# Substitutions in a nanobody against 6-carboxy-5,6,7,8-tetrahydropterin synthase

An arginine projects from a target helix, flanked by a tyrosine, a histidine and a glutamate, at a site that also spans neighbouring strands and loops. The target is 6-carboxy-5,6,7,8-tetrahydropterin synthase from Gemmatimonadota, and the binder is a 123-residue nanobody.

Target sequence: MAVSKEYLSFSAAHFITLAGHQCESLHGHNYRVGVTVAGGVDPECAFVVDFAVLKKILRPYVQAVDHRVILPTENPKLVLREEGDRLVVDYLSKERFVFPRSNCALLPITNTTAEMIAEYLAHRVREDLVKEGLSHLDELEIEIEESAGQSGYYRLRI

Starting nanobody: QVQLQESGGGLVQAGGSLRLSCTASGRTFLIQSMGWFRQAPGKEREFVATVTWFGRRTDYADSVKGRFTISRDNAKNTVYLQMNSLKPEDTAVYYCAASKQAGVKGENWYDYWGQGTQVTVSS

The predicted pose of the binder on its target:
């Protein structure tokens, strides 16, 4: 069937926890977000989904993480402690980072890998596509590119 | 712009139960967490319970653990607070709140607030 695709970008800092006792230093990427939707062509408009609709759906999620530190709330090795207007990040019971509250974007994911960020966005975008009443859609794929050739993907049926 | 509407408050005898509801409307796609706070007369507003919108994390204030249960129905944009074994010290105005951040408990992380609903527990 036919495909509609759209891209947005954002800049964010993050780190991931690794096997054993390894945790990355804080660093950042200029991410590119790719959204691909496949399905039947709308009989009136002759395209799968209007690019303006995809951009409208995606933009708030991108803005929510843009220029922020992305933090995973479901990571078993991290404790995120609220201290007034600061967030303290403990790794394996030791203080590792402290951030101003306004700099944080807390996502309900286990690690801030490109694939897990893609999975988060895919579920949010699918819900919004359903709310838009787009019943001819079959499949959604999110790509999160953190550098050239380094991408995570998540695909789900609509 | 998110609007929150609480319901279910009222008068109940000690040992009784109440269920509060809070329905969100407007730009609800911004919500990552919903929760409940309460304020007794002359006291600071305090955290009661929170639940993540996408995920299974719930958190409770120590004073309500084991007695209160928070749950959500995403299809209805609604969260519930089941309050069991109520005590006179649970008497307060209960506020629904929503946050753009997941898993937060401090009130300064909550962006949207309801008008509150009164819960009174008589002895």
């Amino acid at each position: 069937m036919a495909v509609s695709k759209e891209y947005l970008s954002f800049s964010a800092a993050h780190f991931i926890t690794l096997a054993g006792h390894q945790c990355e230093s804080l660093h950042g990427h200029n991410y590119r977000v790719g959204v691909t939707v496949a399905g039947g062509v709308d009989p009136e408009c002759a395209f799968v989904v209007d690019f303006a609709v995809l951009k409208k759906i995606l933009r708030p999620y991108v803005q929510a993480v843009d220029h922020r530190v992305i933090l995973p709330t479901e990571n078993p090795k991290l404790v995120l402690r609220e201290e007034g207007d600061r967030l303290v990040v403990d790794y394996l019971s030791k203080e590792r980072f402290v951030f101003p509250r306004s700099n944080c974007a807390l996502l309900p994911i286990t690690n801030t890998t490109a694939e897990m960020i893609a999975e988060y966005l895919a579920h949010r975008v699918r819900e919004d596509l359903v709310k838009e009443g787009l019943s001819h859609l079959d499949e959604l794929e999110i790509e999160i590119e953190e550098s050239a050739g380094q991408s995570g993907y998540y695909r789900l049926r609509i | 712009q998110v609007q929150l509407q609480e319901s279910g408050g009222g008068l109940v005898q000690a040992g009784g139960s109440l269920r509060l509801s809070c329905t969100a409307s407007g730009r609800t796609f911004l919500i990552q967490s919903m929760g409940w706070f309460r304020q007794a007369p002359g006291k600071e507003r305090e955290f009661v319970a929170t639940v993540t919108w996408f995920g299974r994390r719930t958190d409770y204030a120590d004073s309500v653990k084991g007695r209160f249960t928070i749950s959500r129905d995403n299809a209805k944009n609604t969260v519930y607070l089941q309050m069991n074994s109520l005590k006179p010290e649970d008497t307060a105005v209960y506020y629904c709140a929503a946050s753009k951040q997941a898993g937060v408990k401090g009130e300064n992380w909550y962006d949207y607030w309801g008008q509150g609903t009164q819960v009174t527990v008589s002895s």

All structures and binding outcomes here are computed predictions, not measurements. Numbering is sequential along each chain and follows no antibody scheme. Every substitution is made in the binder, and each design is built from and compared with the reference, the best design so far.

## 1. p.Val104Thr

Val104 in CDR3 rests against target Glu82. After p.Val104Thr, predicted affinity is lower, and no reliable pose emerges. Threonine is similar in size, so its added polarity is the likely cost.

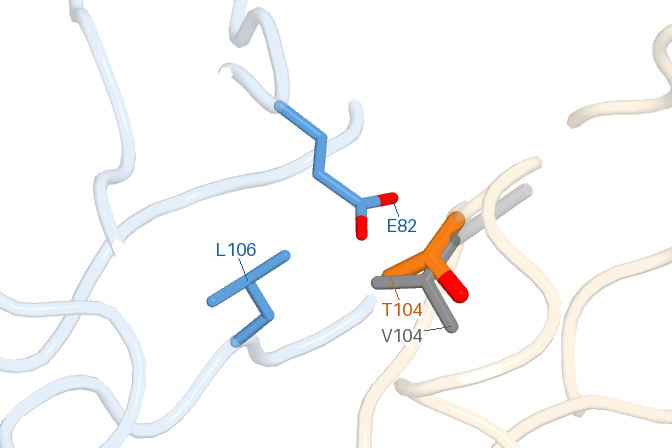
Close-up of p.Val104Thr, with the old side chain gray, the new one orange, and target Glu82 and Leu106 blue. These views use one predicted model apiece and draw its polar contacts as dashes; only those that persist from model to model count as bonds in the text.

## 2. p.Trp53Tyr

Trp53 in CDR2 makes no consistent target contact. The p.Trp53Tyr variant is predicted to bind far better and becomes the reference. Tyr53 lies against target Arg124 and Glu127 and hydrogen-bonds to the latter, suggesting that a smaller ring with a polar tip suits this charged helix.

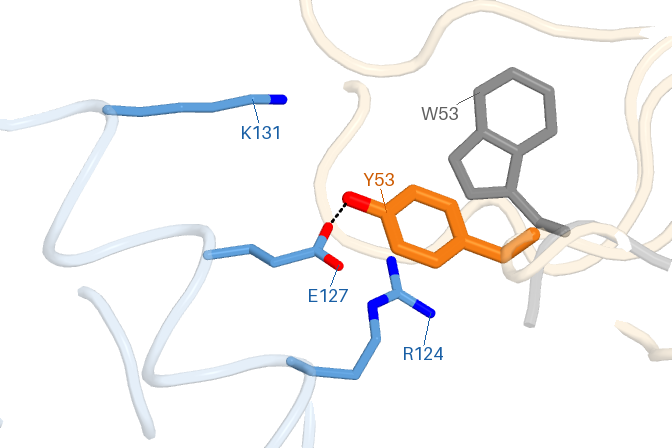
Substitution p.Trp53Tyr beside target Arg124, Glu127 and Lys131.

## 3. p.Phe54His and p.Gly103Val

Phe54 in CDR2 contacts target Tyr120, His123 and Arg124, while Gly103 in CDR3 grazes target Glu82. If both substitutions go ahead, the reference is expected to remain by far the better binder. The variant cannot be placed reliably, and either the more polar ring or the loss of glycine's flexibility could be responsible.

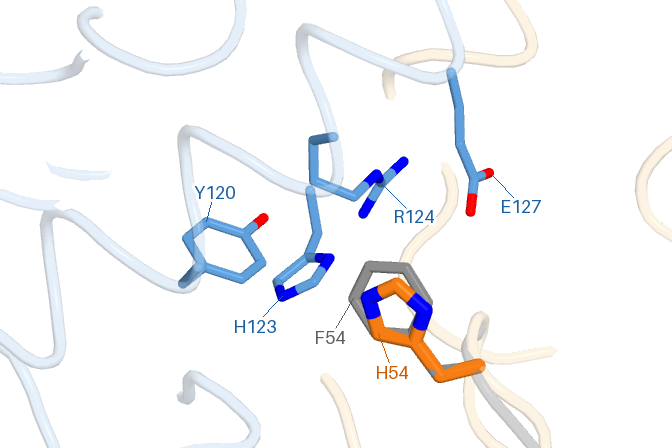
Substitution p.Phe54His overlaid on the reference pose, with target Tyr120, His123 and Arg124.

## 4. p.Tyr53Asn

Binder Tyr53 engages target Arg124 and Glu127. After p.Tyr53Asn, computed affinity is far lower, with no dependable pose. Asparagine can form hydrogen bonds but probably lacks the ring's reach and surface.

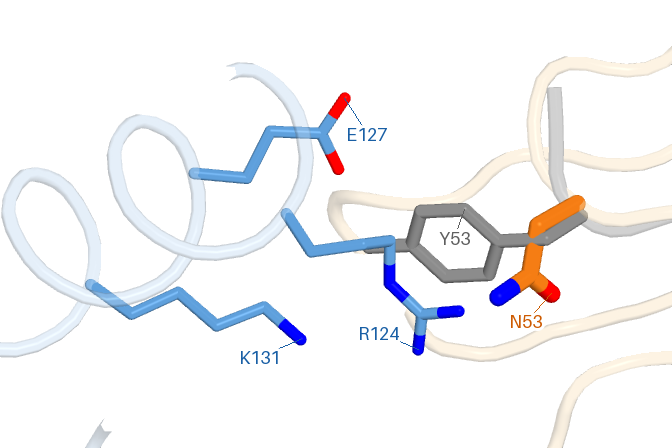
Substitution p.Tyr53Asn on the reference pose, with target Arg124, Glu127 and Lys131.

## 5. p.Gln101Leu

Gln101 in CDR3 hydrogen-bonds to the backbone of target Cys104 and Leu106 and leans on the latter. The p.Gln101Leu variant is predicted to bind far worse. Its contacts are unresolved, but a leucine side chain cannot hydrogen-bond to the strand, which probably explains the loss.

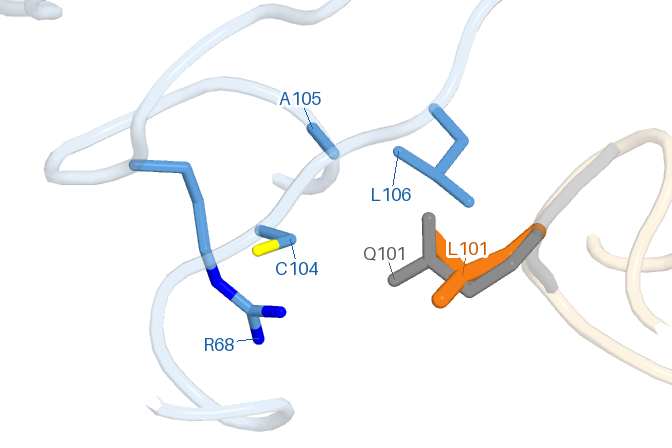
Substitution p.Gln101Leu on the reference pose, with target Cys104, Ala105 and Leu106.

## 6. p.Leu30Pro

Leu30 in CDR1 has no stable partner on the target. If p.Leu30Pro goes ahead, the reference is expected to remain much the stronger binder. No trustworthy pose results. Lost contacts do not explain this, although proline may constrain the loop.

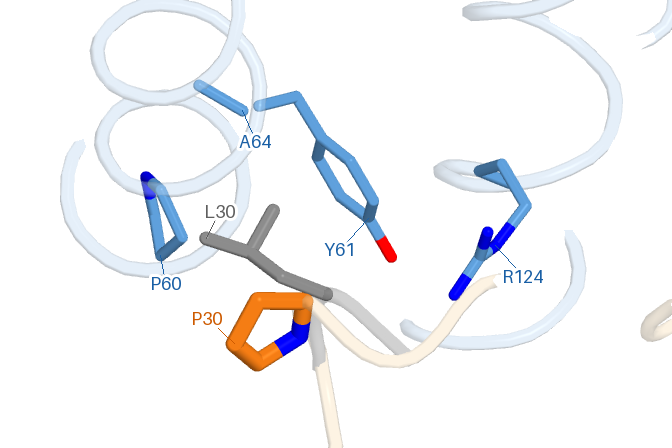
Substitution p.Leu30Pro on the reference pose, near target Pro60, Tyr61 and Ala64.

## 7. p.Trp109Asn

Trp109 in CDR3 sits against target Glu82, Leu87 and Arg101 and hydrogen-bonds to Glu82. After p.Trp109Asn, predicted affinity is far lower, and the binding geometry is uncertain. Asparagine is probably too small to span these residues.

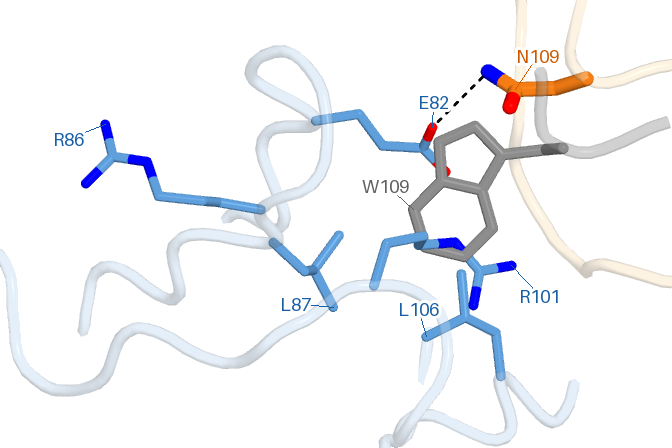
Substitution p.Trp109Asn beside target Glu82, Leu87 and Arg101.

## 8. p.Leu30Phe and p.Tyr53Arg

Binder Leu30 lacks a steady contact, whereas Tyr53 meets target Arg124 and Glu127. The double variant is modelled to bind far worse, without a settled pose. The new arginine may be repelled by target Arg124, but neither substitution is tested alone.

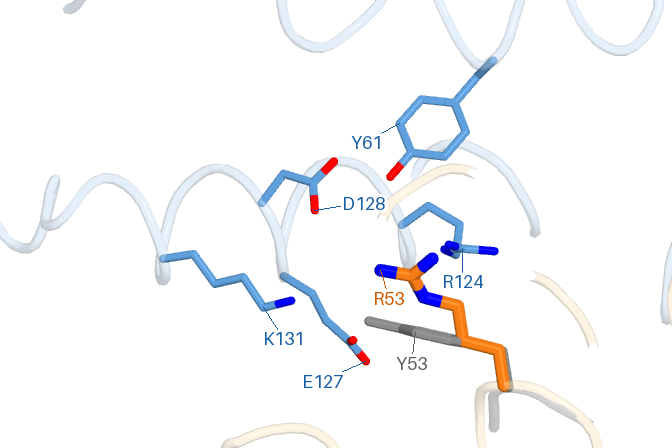
Substitution p.Tyr53Arg on the reference pose, with target Arg124, Glu127, Asp128 and Lys131.

## 9. p.Trp109Tyr

Binder Trp109 bridges target Glu82, Leu87 and Arg101. If tyrosine replaces it, the reference is predicted to stay far ahead. The variant has no reliable placement. Aromatic character alone seems insufficient, so the indole's shape or its NH group probably matters.

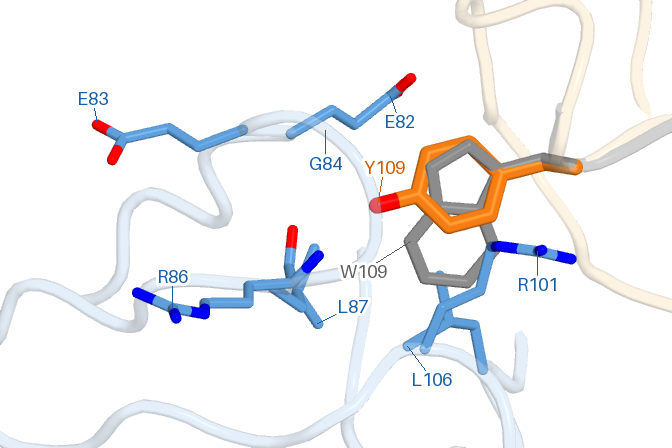
Substitution p.Trp109Tyr on the reference pose, with target Glu82, Leu87 and Arg101.

## 10. p.Asn108Ser

Asn108 in CDR3 hydrogen-bonds to the target's Asp85 and Gly84 backbone. It also touches target Arg101 and bonds to it through its own backbone. After p.Asn108Ser, predicted affinity is far higher, and this design becomes the reference.

Ser108 keeps the backbone bond to Arg101 and adds a side-chain one, giving up Gly84 and Asp85. Elsewhere, binder Arg56 gains packing and a salt bridge with target Glu74. The shorter side chain may let the nanobody seat more favorably.

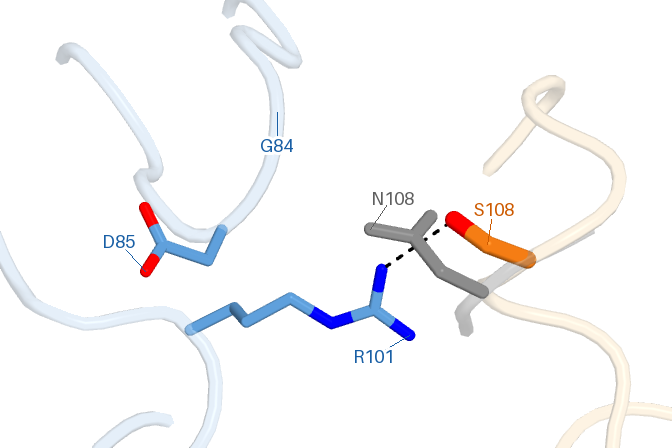
Substitution p.Asn108Ser beside target Gly84, Asp85 and Arg101.

## 11. p.Phe54His and p.Val104Tyr

Binder Phe54 now contacts target Pro108, Tyr120 and His123, and binder Val104 meets target Glu82. The double variant is predicted to bind far worse, with its pose undetermined. Histidine recurs from design 3 and may fit poorly, but the bulky tyrosine could equally be responsible.

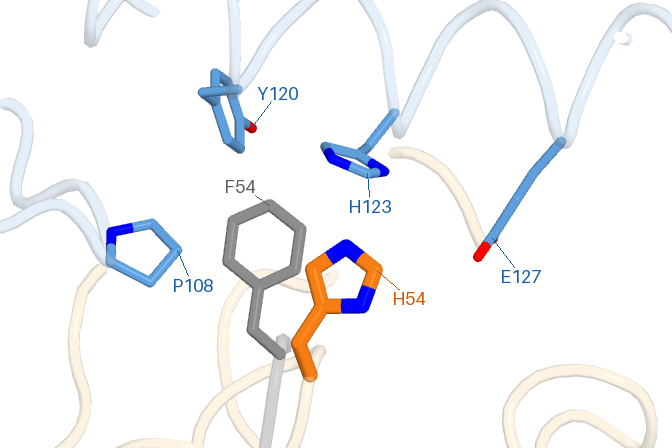
Substitution p.Phe54His on the reference pose, with target Pro108, Tyr120 and His123.

## 12. p.Ile31Tyr

Ile31 in CDR1 hydrogen-bonds through its backbone to target Arg124. If p.Ile31Tyr goes ahead, the reference is expected to remain far stronger. No credible pose emerges. A backbone contact does not explain this side-chain sensitivity, which may reflect loop shape.

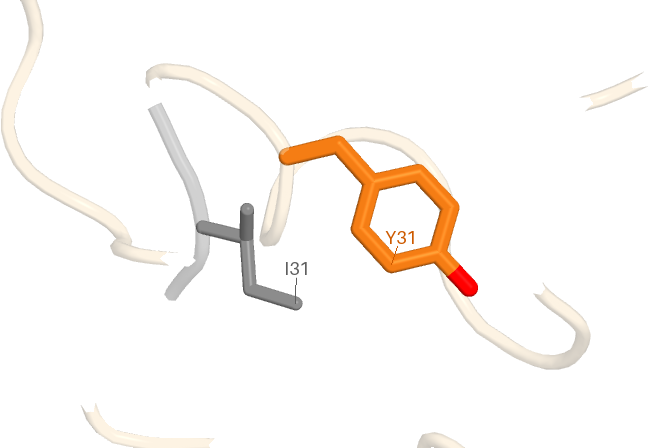
Substitution p.Ile31Tyr, with no target residue near enough to draw.

## 13. p.Arg56Lys and p.Ala102Ile

Arg56 in CDR2 pairs with target Glu74 and hydrogen-bonds to the target's Pro108 backbone. Ala102 in CDR3 nestles among target Thr73, Leu106, Leu107 and Pro108, bonding backbone to backbone with Leu106. After both substitutions, computed affinity is far lower, and the contacts are unresolved. Isoleucine may crowd the site, or lysine may fail to reproduce arginine's bonds.

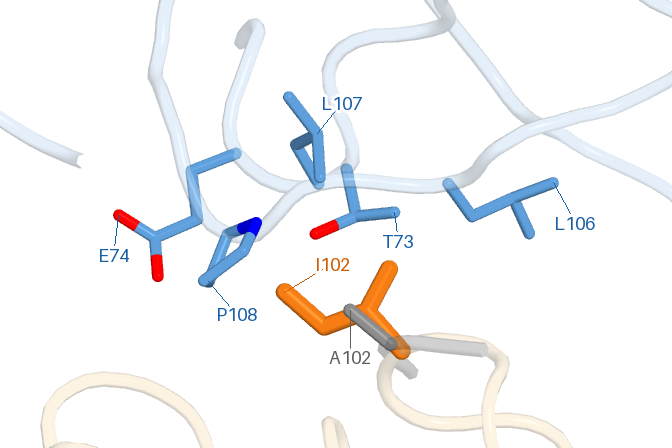
Substitution p.Ala102Ile on the reference pose, with target Thr73, Leu106, Leu107 and Pro108.

## 14. p.Leu30Pro and p.Gln32Glu

In CDR1, Leu30 still lacks a partner, while Gln32 touches target Tyr120 and hydrogen-bonds to it and to target Arg124. The double variant is predicted to bind better and becomes the reference.

Glu32 keeps the Tyr120 contacts and forms a salt bridge with Arg124. Pro30 takes over target Pro60 and Tyr61 from binder Phe29, which shifts to target Ala64 and loses its backbone bond to Arg124. Proline alone fares poorly in design 6, so its effect apparently depends on context, perhaps Glu32 or the intervening Ser108. Glu32 is not tested alone.

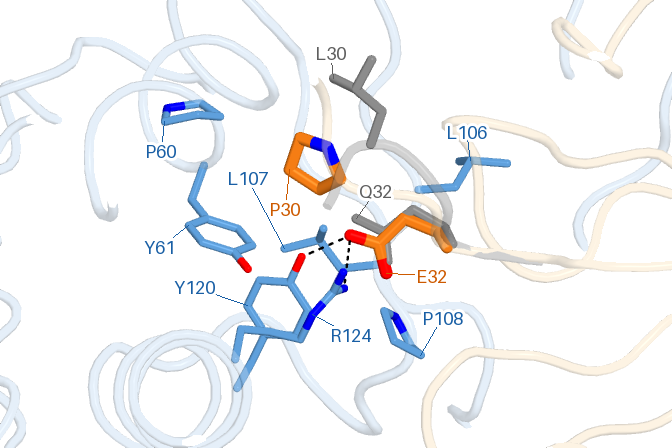
Substitutions p.Leu30Pro and p.Gln32Glu with target Pro60, Tyr61, Tyr120 and Arg124.

## 15. p.Arg57Lys and p.Trp109Gln

Arg57 in CDR2 hydrogen-bonds to the backbone of target Thr73, and binder Trp109 covers target Glu82, Leu87 and Arg101. If both substitutions go ahead, the reference is predicted to remain much the better binder. The variant finds no dependable pose. Designs 7 and 9 suggest that losing tryptophan suffices, leaving lysine's effect unknown.

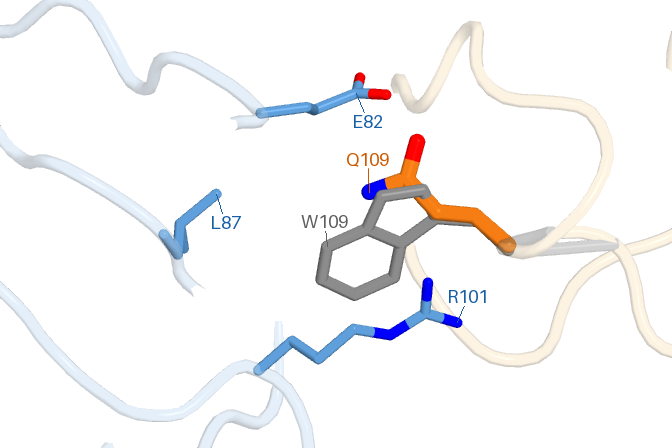
Substitution p.Trp109Gln on the reference pose, with target Glu82, Leu87 and Arg101.

## 16. p.Tyr53Phe

Binder Tyr53 lies on target Arg124 and Glu127, hydrogen-bonding to the glutamate. After p.Tyr53Phe, predicted affinity is lower. Phe53 keeps the packing but loses that bond, and binder Ala102 no longer rests on target Leu106. The hydroxyl therefore appears to contribute alongside the ring.

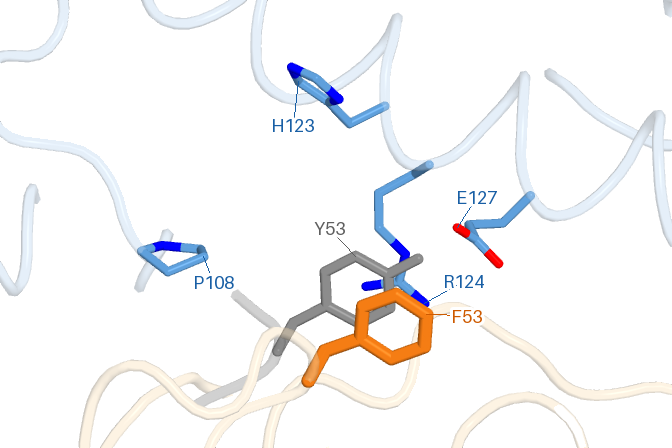
Substitution p.Tyr53Phe beside target His123, Arg124 and Glu127.

## The best design and what the target favors

The best design carries p.Leu30Pro, p.Gln32Glu, p.Trp53Tyr and p.Asn108Ser. Its interface is modelled with confidence, and it is predicted to bind far better than the starting nanobody.

Final sequence: QVQLQESGGGLVQAGGSLRLSCTASGRTFPIESMGWFRQAPGKEREFVATVTYFGRRTDYADSVKGRFTISRDNAKNTVYLQMNSLKPEDTAVYYCAASKQAGVKGESWYDYWGQGTQVTVSS

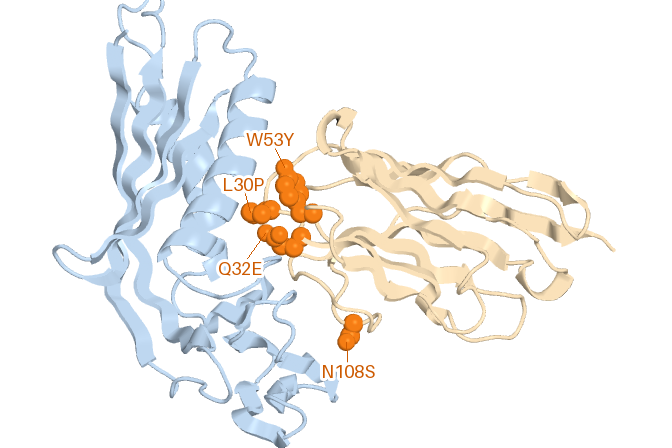
The final complex, with the target pale blue, the binder pale orange and the substituted side chains as orange spheres.

Along the target helix bearing Arg124, the predictions favor tyrosine at binder position 53, offering both a ring and a hydroxyl for target Glu127. They also favor binder Glu32, opposite Arg124, together with Pro30. In CDR3, they favor Gln101 for bonding to the target strand's backbone, nonpolar Val104 against target Glu82, small polar Ser108 at target Arg101, and the full indole of Trp109.

Binder Phe54, Arg56, Arg57 and the compact Ala102 also carry the modelled interface, although the case for keeping them rests on paired substitutions. The predictions disfavor replacing Tyr53 or Trp109, making position 101 nonpolar, placing threonine at 104 or tyrosine at 31, and introducing Pro30 without the substitutions that accompany it here.